User: The target is the bacterial bifunctional protein PyrR: MAEKAVILDAQAVRRALVRIAHEIVERNKGTEDVVLVGIRTRGVHLAQRLSAMIASFEEGTVPVGSLDVTHYRDDRARSGEARREPRIQSADIPVSVTGRRVVLVDDVLYTGRTVRAAMDALIDVGRPRSIQLAVLIDRGHRELPIRPDYVGKNVPTSREETVAVRLQEVDGVDRVVIEGAGGGSSRPPGS
The starting design is a 63-residue minibinder: NKEEKKEELIKLFLAVHEKYRKGEGGIDWDIFIKLYKKFFRLWDNGFTEEEFEKLAKEMRKYQ

In silico complex, binder last:
């Protein structure tokens, strides 16, 4: 399916991330006790880039972790089915999150279901001092009371449209596009 | 009316989260997580008017 629009080219992606990196440092008053936690897969690459960008203008290194939220999604609200919940280790975070300022990082915010799953996973990992959210794209259509603290770009879309974030690490190019109906599915729409 | 109550509960929860993030209102991790779990239990399973009012009242304490 063809792209309907290019929202961000590579330079725009970089500028948005640099701005978010500065905002993270400003709002947390430095980097002490900050950990970035990327939601797999593209959120992890974005978190790694943010950490590298912060290192270019701050002393110290902000640790980066990852979360796989597949096993924390709650489908009961949609289907009404009881779910047998596996206890699977879904986090790879090199520091304890307890007492730290966690910034969850994802590529696209849609309904908020992915962020809710990430918060549920964090509950199993420790006791953060705070949880903030950074996303490259907020496309609206929130179903849950989830609010990003850092946004690269707000891109209102219809429900039939999807936002595809392409990253060099995965896709060979940095680019954000809107795809029309029948565009390739990138991931579960519950984001 | 039901939609108004749902919107009010959403606003209350967002305010609680904001205060937790800022370290305000006496909301530490234990308080935040308790409210978080109660909110999403009701959100996922539906709620009675009594359950709504009880949670809303609890969250208003932090406003």
């Amino acid at each position: 399916m063809a792209e309907k629009a290019v929202i961000l080219d590579a330079q725009a992606v970089r500028r948005a991330l640099v701005r978010i990196a500065h905002e993270i440092v400003e709002r947390n008053k430095g980097t002490e006790d900050v950990v970035l936690v990327g939601i797999r897969t593209r959120g992890v690459h974005l978190a790694q880039r943010l950490s590298a960008m912060i290192a270019s203008f701050e002393e110290g290194t902000v640790p980066v972790g990852s979360l796989d939220v597949t096993h924390y999604r709650d489908d009961r609200a949609r289907s009404g089915e009881a779910r047998r919940e596996p206890r699977i280790q879904s986090a790879d975070i090199p520091v304890s999150v307890t007492g730290r300022r966690v910034v969850l990082v994802d590529d696209v915010l849609y309904t908020g279901r992915t962020v809710r799953a990430a918060m549920d996973a964090l509950i199993d990992v420790g006791r953060p001092r705070s949880i903030q959210l950074a996303v490259l794209i907020d496309r609206g259509h929130r179903e849950l009371p989830i609010r990003p603290d850092y946004v690269g770009k707000n891109v209102p879309t219809s429900r039939e449209e999807t936002v595809a974030v392409r990253l060099q690490e995965v896709d060979g190019v940095d680019r954000v596009v809107i795809e029309g109906a029948g565009g390739g599915s990138s991931r579960p729409p519950g984001s | 009316n039901k939609e108004e109550k749902k919107e009010e509960l959403i606003k209350l929860f967002l305010a609680v989260h904001e205060k937790y993030r800022k370290g305000e209102g006496g909301i530490d991790w234990d308080i935040f997580i308790k409210l978080y779990k109660k909110f999403f239990r009701l959100w996922d399973n539906g709620f009675t008017e009594e359950e709504f009012e009880k949670l809303a009242k609890e969250m208003r304490k932090y406003q």
What is the site like?

Expert: It spans a PyrR helix carrying Arg116, Met119, Asp120 and Ile123, plus loop and strand residues around Pro128 and Pro145. The binder's first two helices face it. All structures and binding effects discussed here come from prediction, not measurement. Residues we mention with numbers above 63 are the target's; the rest are the binder's.

User: Call the best design so far the template. In the binder's second helix, Trp29 rests against target Ile123, Arg127 and Pro128. Is p.Trp29Phe likely to gain or lose affinity?

Expert: Likely to gain, and it becomes the template. Phe29 keeps the same partners, so the smaller ring may simply fit more comfortably.

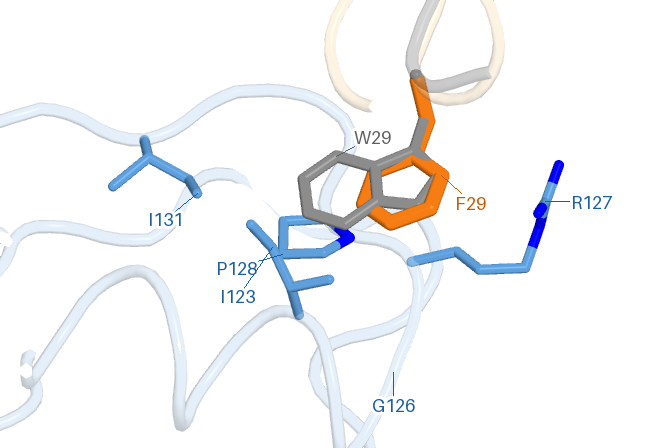
The p.Trp29Phe swap, old side chain gray and new orange, with target Ile123, Arg127 and Pro128 in blue. These views use one predicted model apiece and draw its polar contacts as dashes; the description keeps to bonds found in a majority of the models.

User: Further along, Tyr36 touches Met119 and Ile123 and hydrogen-bonds to Asp120 and the Arg116 backbone. Would p.Tyr36Met make a stronger or weaker candidate?

Expert: Much weaker, by prediction. No reliable bound arrangement emerges, perhaps because methionine cannot replace the hydroxyl's hydrogen bonds.

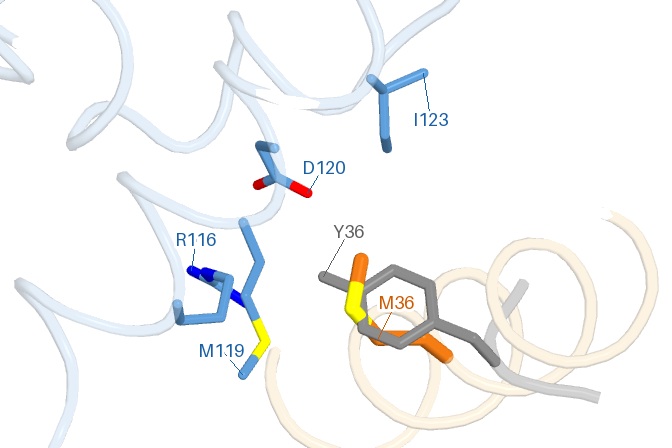
The p.Tyr36Met swap beside target Arg116, Met119, Asp120 and Ile123.

User: On the same helix, Trp43 covers Leu144 and Pro145. Rate p.Tyr36Lys with p.Trp43Ile: helps, hurts, or neutral?

Expert: Hurts badly, the prediction says, leaving the binder's placement uncertain. Losing two aromatic rings probably costs packing, but neither swap can be singled out.

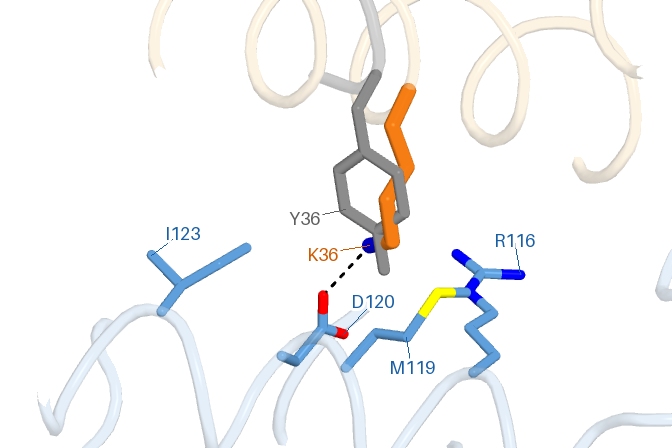
The p.Tyr36Lys swap near target Arg116 and Asp120.

User: One turn from Tyr36, Phe40 lies against Arg116 and Pro145. Should p.Tyr36Phe with p.Phe40Gly gain or lose affinity?

Expert: A large loss is expected, with no dependable pose. The pair removes a hydroxyl and a ring, and glycine may also loosen the helix.

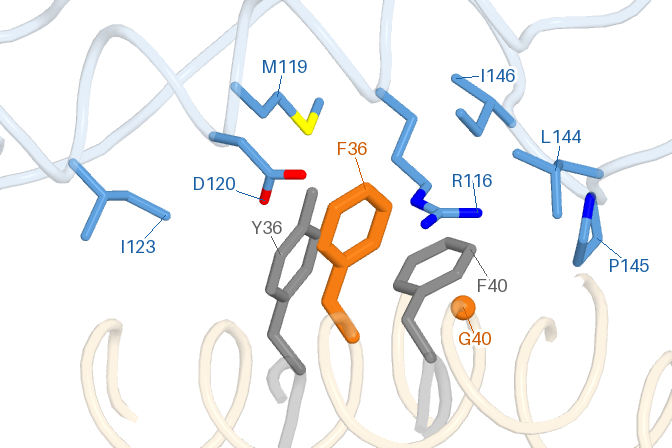
The p.Tyr36Phe and p.Phe40Gly swaps with target Arg116, Asp120 and Pro145.

User: First-helix His17 touches Met119, while second-helix Asp44 forms a salt bridge with Arg116. Is p.His17Tyr with p.Asp44Trp stronger or weaker?

Expert: Far weaker, as modelled. Tyr17 still meets Met119, and Trp44 leans on Arg116 and Leu144. That packing may not repay the lost salt bridge, though either swap could be responsible.

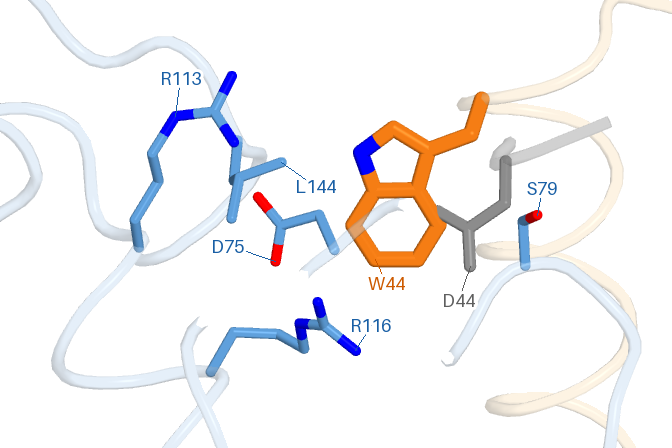
The p.Asp44Trp swap near target Arg116 and Leu144.

User: Phe39, in the second helix, contacts Pro145. Does p.Phe39Asn help, hurt, or neither?

Expert: It is predicted to hurt greatly, and no convincing complex results. Aromatic rings sit well against proline, and a small polar amide is probably a poor substitute.

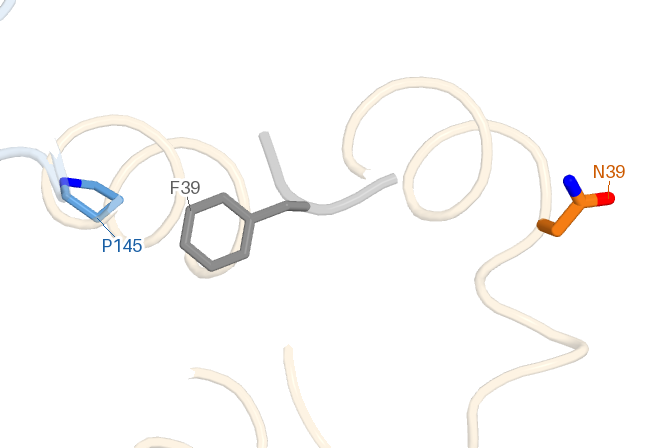
The p.Phe39Asn variant laid onto the earlier design's pose, beside target Pro145.

User: In the first helix, Phe13 touches Pro145, while Tyr20 lies along Arg129, Ser130 and Ile131 and hydrogen-bonds to the Pro128 backbone. Gain or loss for p.Phe13Trp with p.Tyr20Leu?

Expert: A large predicted loss. Trp13 retains Pro145, but Leu20 reaches only Ser130, and neighbouring contacts shift. Reduced coverage at position 20 is a plausible cause, although this round doesn't isolate it.

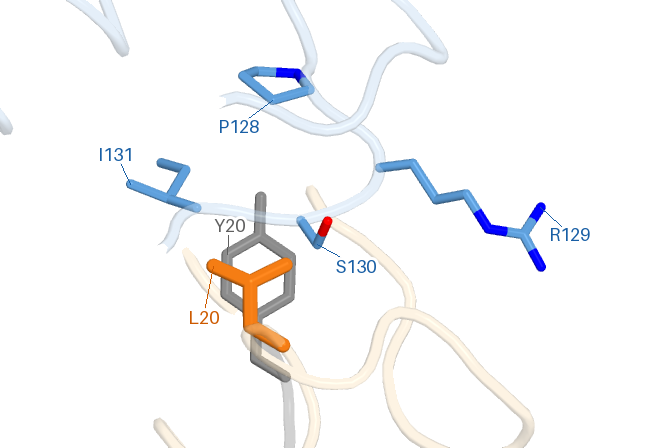
The p.Tyr20Leu swap along target Pro128 through Ile131.

User: Back to Phe40, against Arg116 and Pro145. Would p.Phe40Glu be stronger or weaker?

Expert: Much weaker, computationally. Glu40 forms a salt bridge with Arg116, and binder Lys37 gains one with Asp120. However, Glu40 loses Pro145 and approaches the target's negative Asp75. The new charge pairs apparently cannot offset lost packing and possible repulsion.

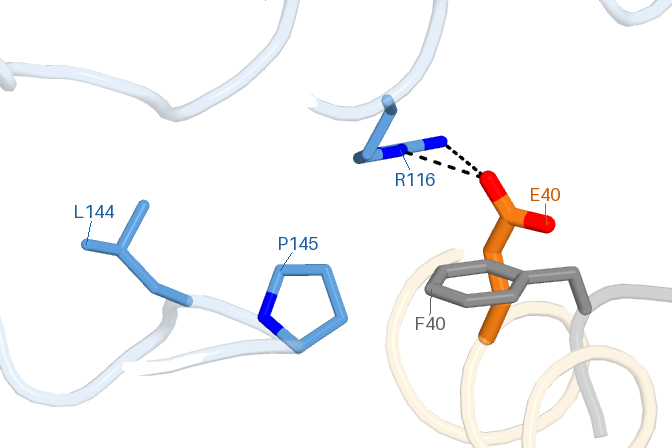
The p.Phe40Glu swap with target Arg116, Leu144 and Pro145.

User: Tyr20 bonds to the Pro128 backbone, and Asp44 pairs with Arg116. How does p.Tyr20Val with p.Asp44Tyr rate?

Expert: It hurts severely in the prediction. The binder cannot be placed with confidence, possibly because both polar links are removed together.

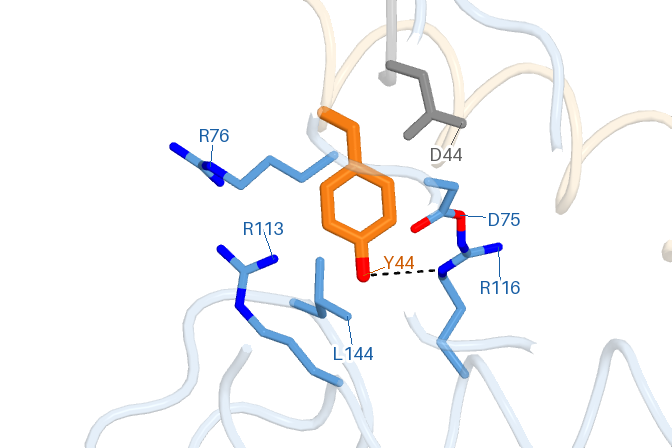
The p.Asp44Tyr swap near target Arg113, Arg116 and Leu144.

User: Asp30, early in the second helix, has a salt bridge to Arg127. Is p.Asp30Lys likely to gain or lose affinity?

Expert: It is expected to lose. Lys30 only grazes Arg127, and binder Tyr20 slips off Ile131. Reversing the charge presumably removes a useful attraction.

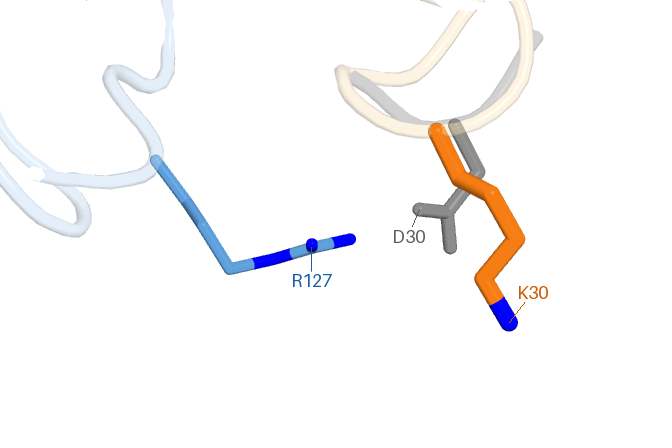
The p.Asp30Lys swap beside target Arg127.

User: First-helix Glu18 just brushes Arg147, while Tyr36 bonds to Arg116 and Asp120. Stronger or weaker with p.Glu18Asp and p.Tyr36Leu?

Expert: Far weaker, by prediction. Asp18 has no lasting contact, Leu36 keeps only Met119, and binder His17 and Phe32 both lose that methionine. The missing hydrogen bonds at 36 seem the likelier cause, given the earlier p.Tyr36Met round.

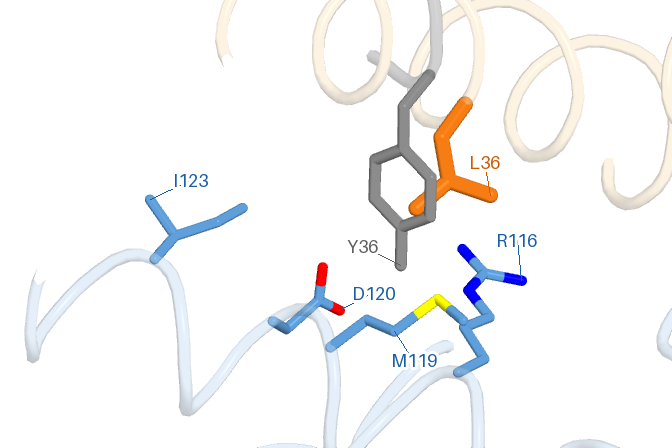
The p.Tyr36Leu swap with target Met119, Asp120 and Ile123.

User: Tyr20 lines Pro128 through Ile131, and Trp43 covers Leu144 and Pro145. Rate p.Tyr20Ser with p.Trp43Asn.

Expert: Hurts heavily, as computed. Ser20 scarcely reaches Arg129, and Asn43 only skims Leu144. Both seem too small to replace the rings, though their separate costs are unknown.

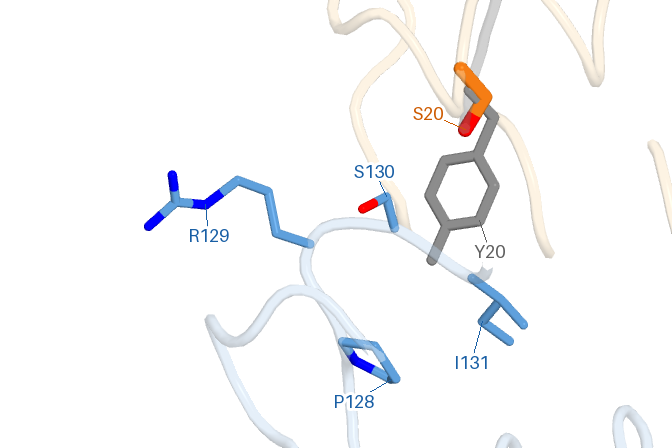
The p.Tyr20Ser swap beside target Pro128 through Ile131.

User: Along that same stretch, would p.Tyr20Asp alone gain or lose affinity?

Expert: A steep loss is predicted, without a trustworthy pose. Short, charged aspartate probably cannot supply the ring's broad contact, even with positive Arg129 nearby.

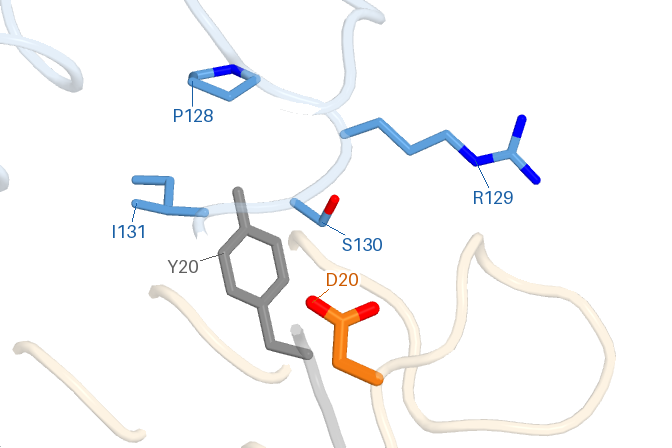
The p.Tyr20Asp swap near target Pro128, Arg129 and Ser130.

User: Consider Tyr36 again, with its bonds to Asp120 and the Arg116 backbone. Is p.Tyr36Arg stronger or weaker?

Expert: Neither; it is modelled as about equivalent, so the template keeps tyrosine. Arg36 preserves the backbone bond and forms a salt bridge with Asp120, but gives up packing and sits near Arg116's like charge. Reaching both polar partners may be what this position needs.

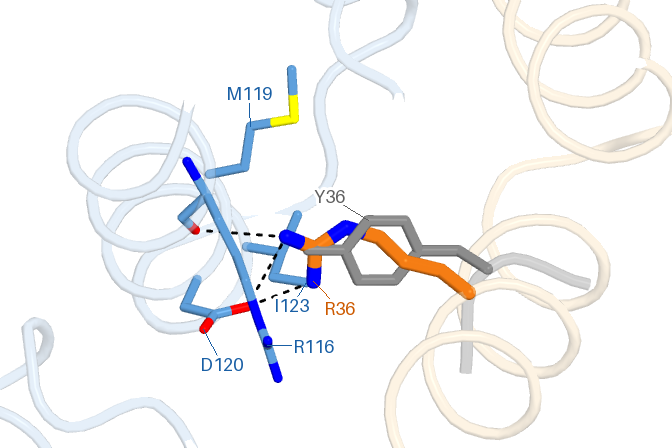
The p.Tyr36Arg swap with target Arg116 and Asp120.

User: First-helix Arg21 touches Ile131 and forms a salt bridge with Asp149. Does p.Arg21Lys help, hurt, or neither?

Expert: It helps greatly, according to the prediction, and joins Phe29 in the template. Lys21 keeps the bridge and trades Ile131 for Gln132. Elsewhere in the binder, His17 gains a hydrogen bond to the Ile131 backbone and Ile10 meets Pro145, although Glu18 nears the like-charged Asp149. The slimmer lysine may let the helix settle better.

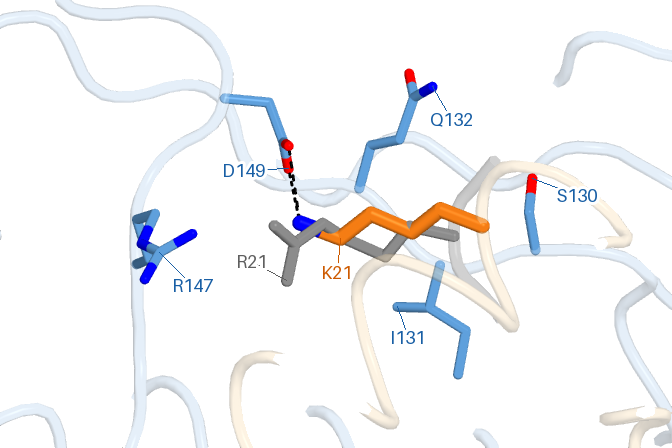
The p.Arg21Lys swap with target Ile131, Gln132 and Asp149.

User: On that helix, Ile10 now touches Pro145, and Tyr20 still lines Pro128 through Ile131. Gain or loss for p.Ile10Ala with p.Tyr20Trp?

Expert: A predicted gain, and both enter the template. Ala10 keeps Pro145, while Trp20 spreads across Pro128 through Ile131 and hydrogen-bonds to the Arg129 backbone. The broader ring may suit this surface, but the credit belongs to the pair.

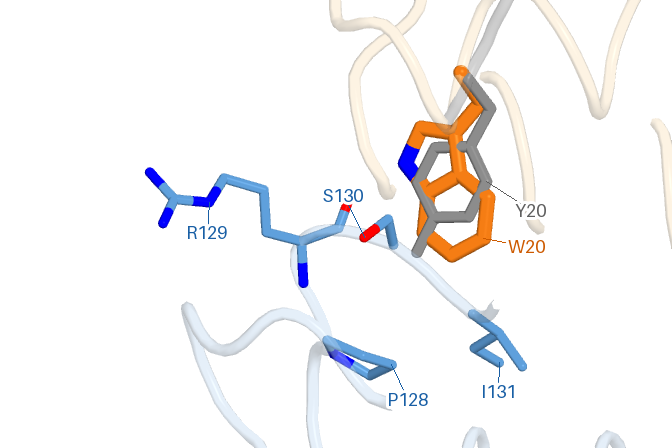
The p.Tyr20Trp swap along target Pro128 through Ile131.

User: With Trp20 covering that stretch, would p.Trp20Glu be stronger or weaker?

Expert: Weaker, as modelled. Glu20 touches only Ser130 and lacks the backbone bond. Binder Phe29 picks up Ile131, but His17 loses Met119. Again, position 20 appears to prefer a large ring.

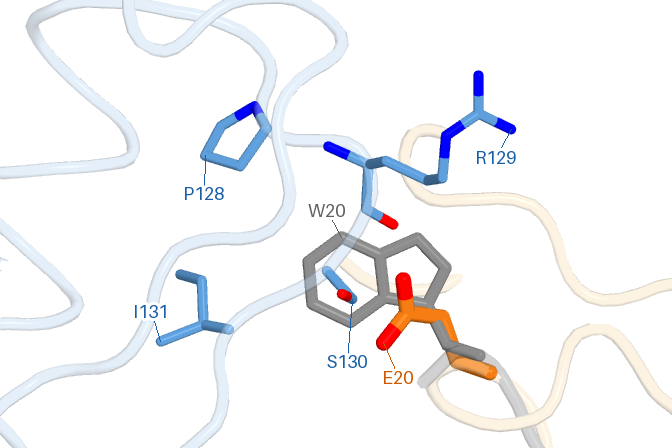
The p.Trp20Glu swap beside target Pro128 through Ile131.

User: Which design ranks highest overall?

Expert: The one carrying p.Ile10Ala, p.Tyr20Trp, p.Arg21Lys and p.Trp29Phe. It is predicted to bind far better than the start, with a confidently modelled interface. Its sequence is: NKEEKKEELAKLFLAVHEKWKKGEGGIDFDIFIKLYKKFFRLWDNGFTEEEFEKLAKEMRKYQ

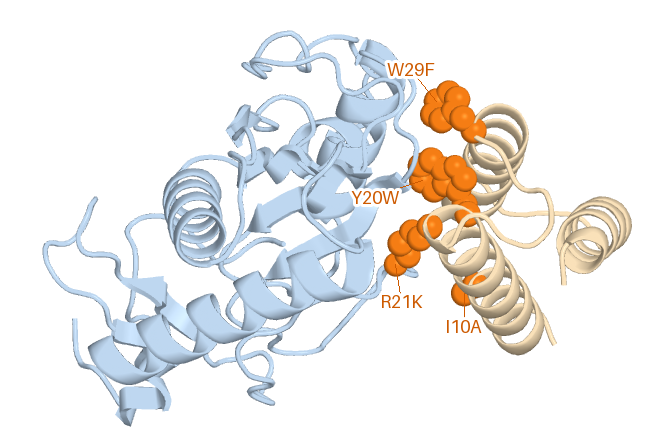
The whole final complex, target pale blue and binder pale orange, with side chains that differ from the start as orange spheres.

User: What does this target want from a binder?

Expert: The predictions favor a largely aromatic face edged with complementary charges. Binder Phe13, Leu14, Phe39, Phe40 and Trp43 surround target Leu144 and Pro145, where alanine at 10 appears sufficient. Phe29, Phe32 and Ile33 cover the patch around target Met119 and Ile123, with phenylalanine preferred over tryptophan at 29.

Position 20 does best with a large ring that can hydrogen-bond to the target backbone. Position 36 favors a side chain reaching both Asp120 and the Arg116 backbone, as tyrosine and arginine do. Around these, the favored salt bridges join binder Lys21 to Asp149, Asp30 to Arg127 and Asp44 to Arg116, with lysine well ahead of arginine at 21.

The predictions argue against acidic or small residues at 20, a positive charge at 30, purely nonpolar residues at 36, and polar replacements for the rings at 39 and 40. Keeping Trp43 and Asp44 also looks prudent, though they change only in paired swaps, so their individual importance is less certain.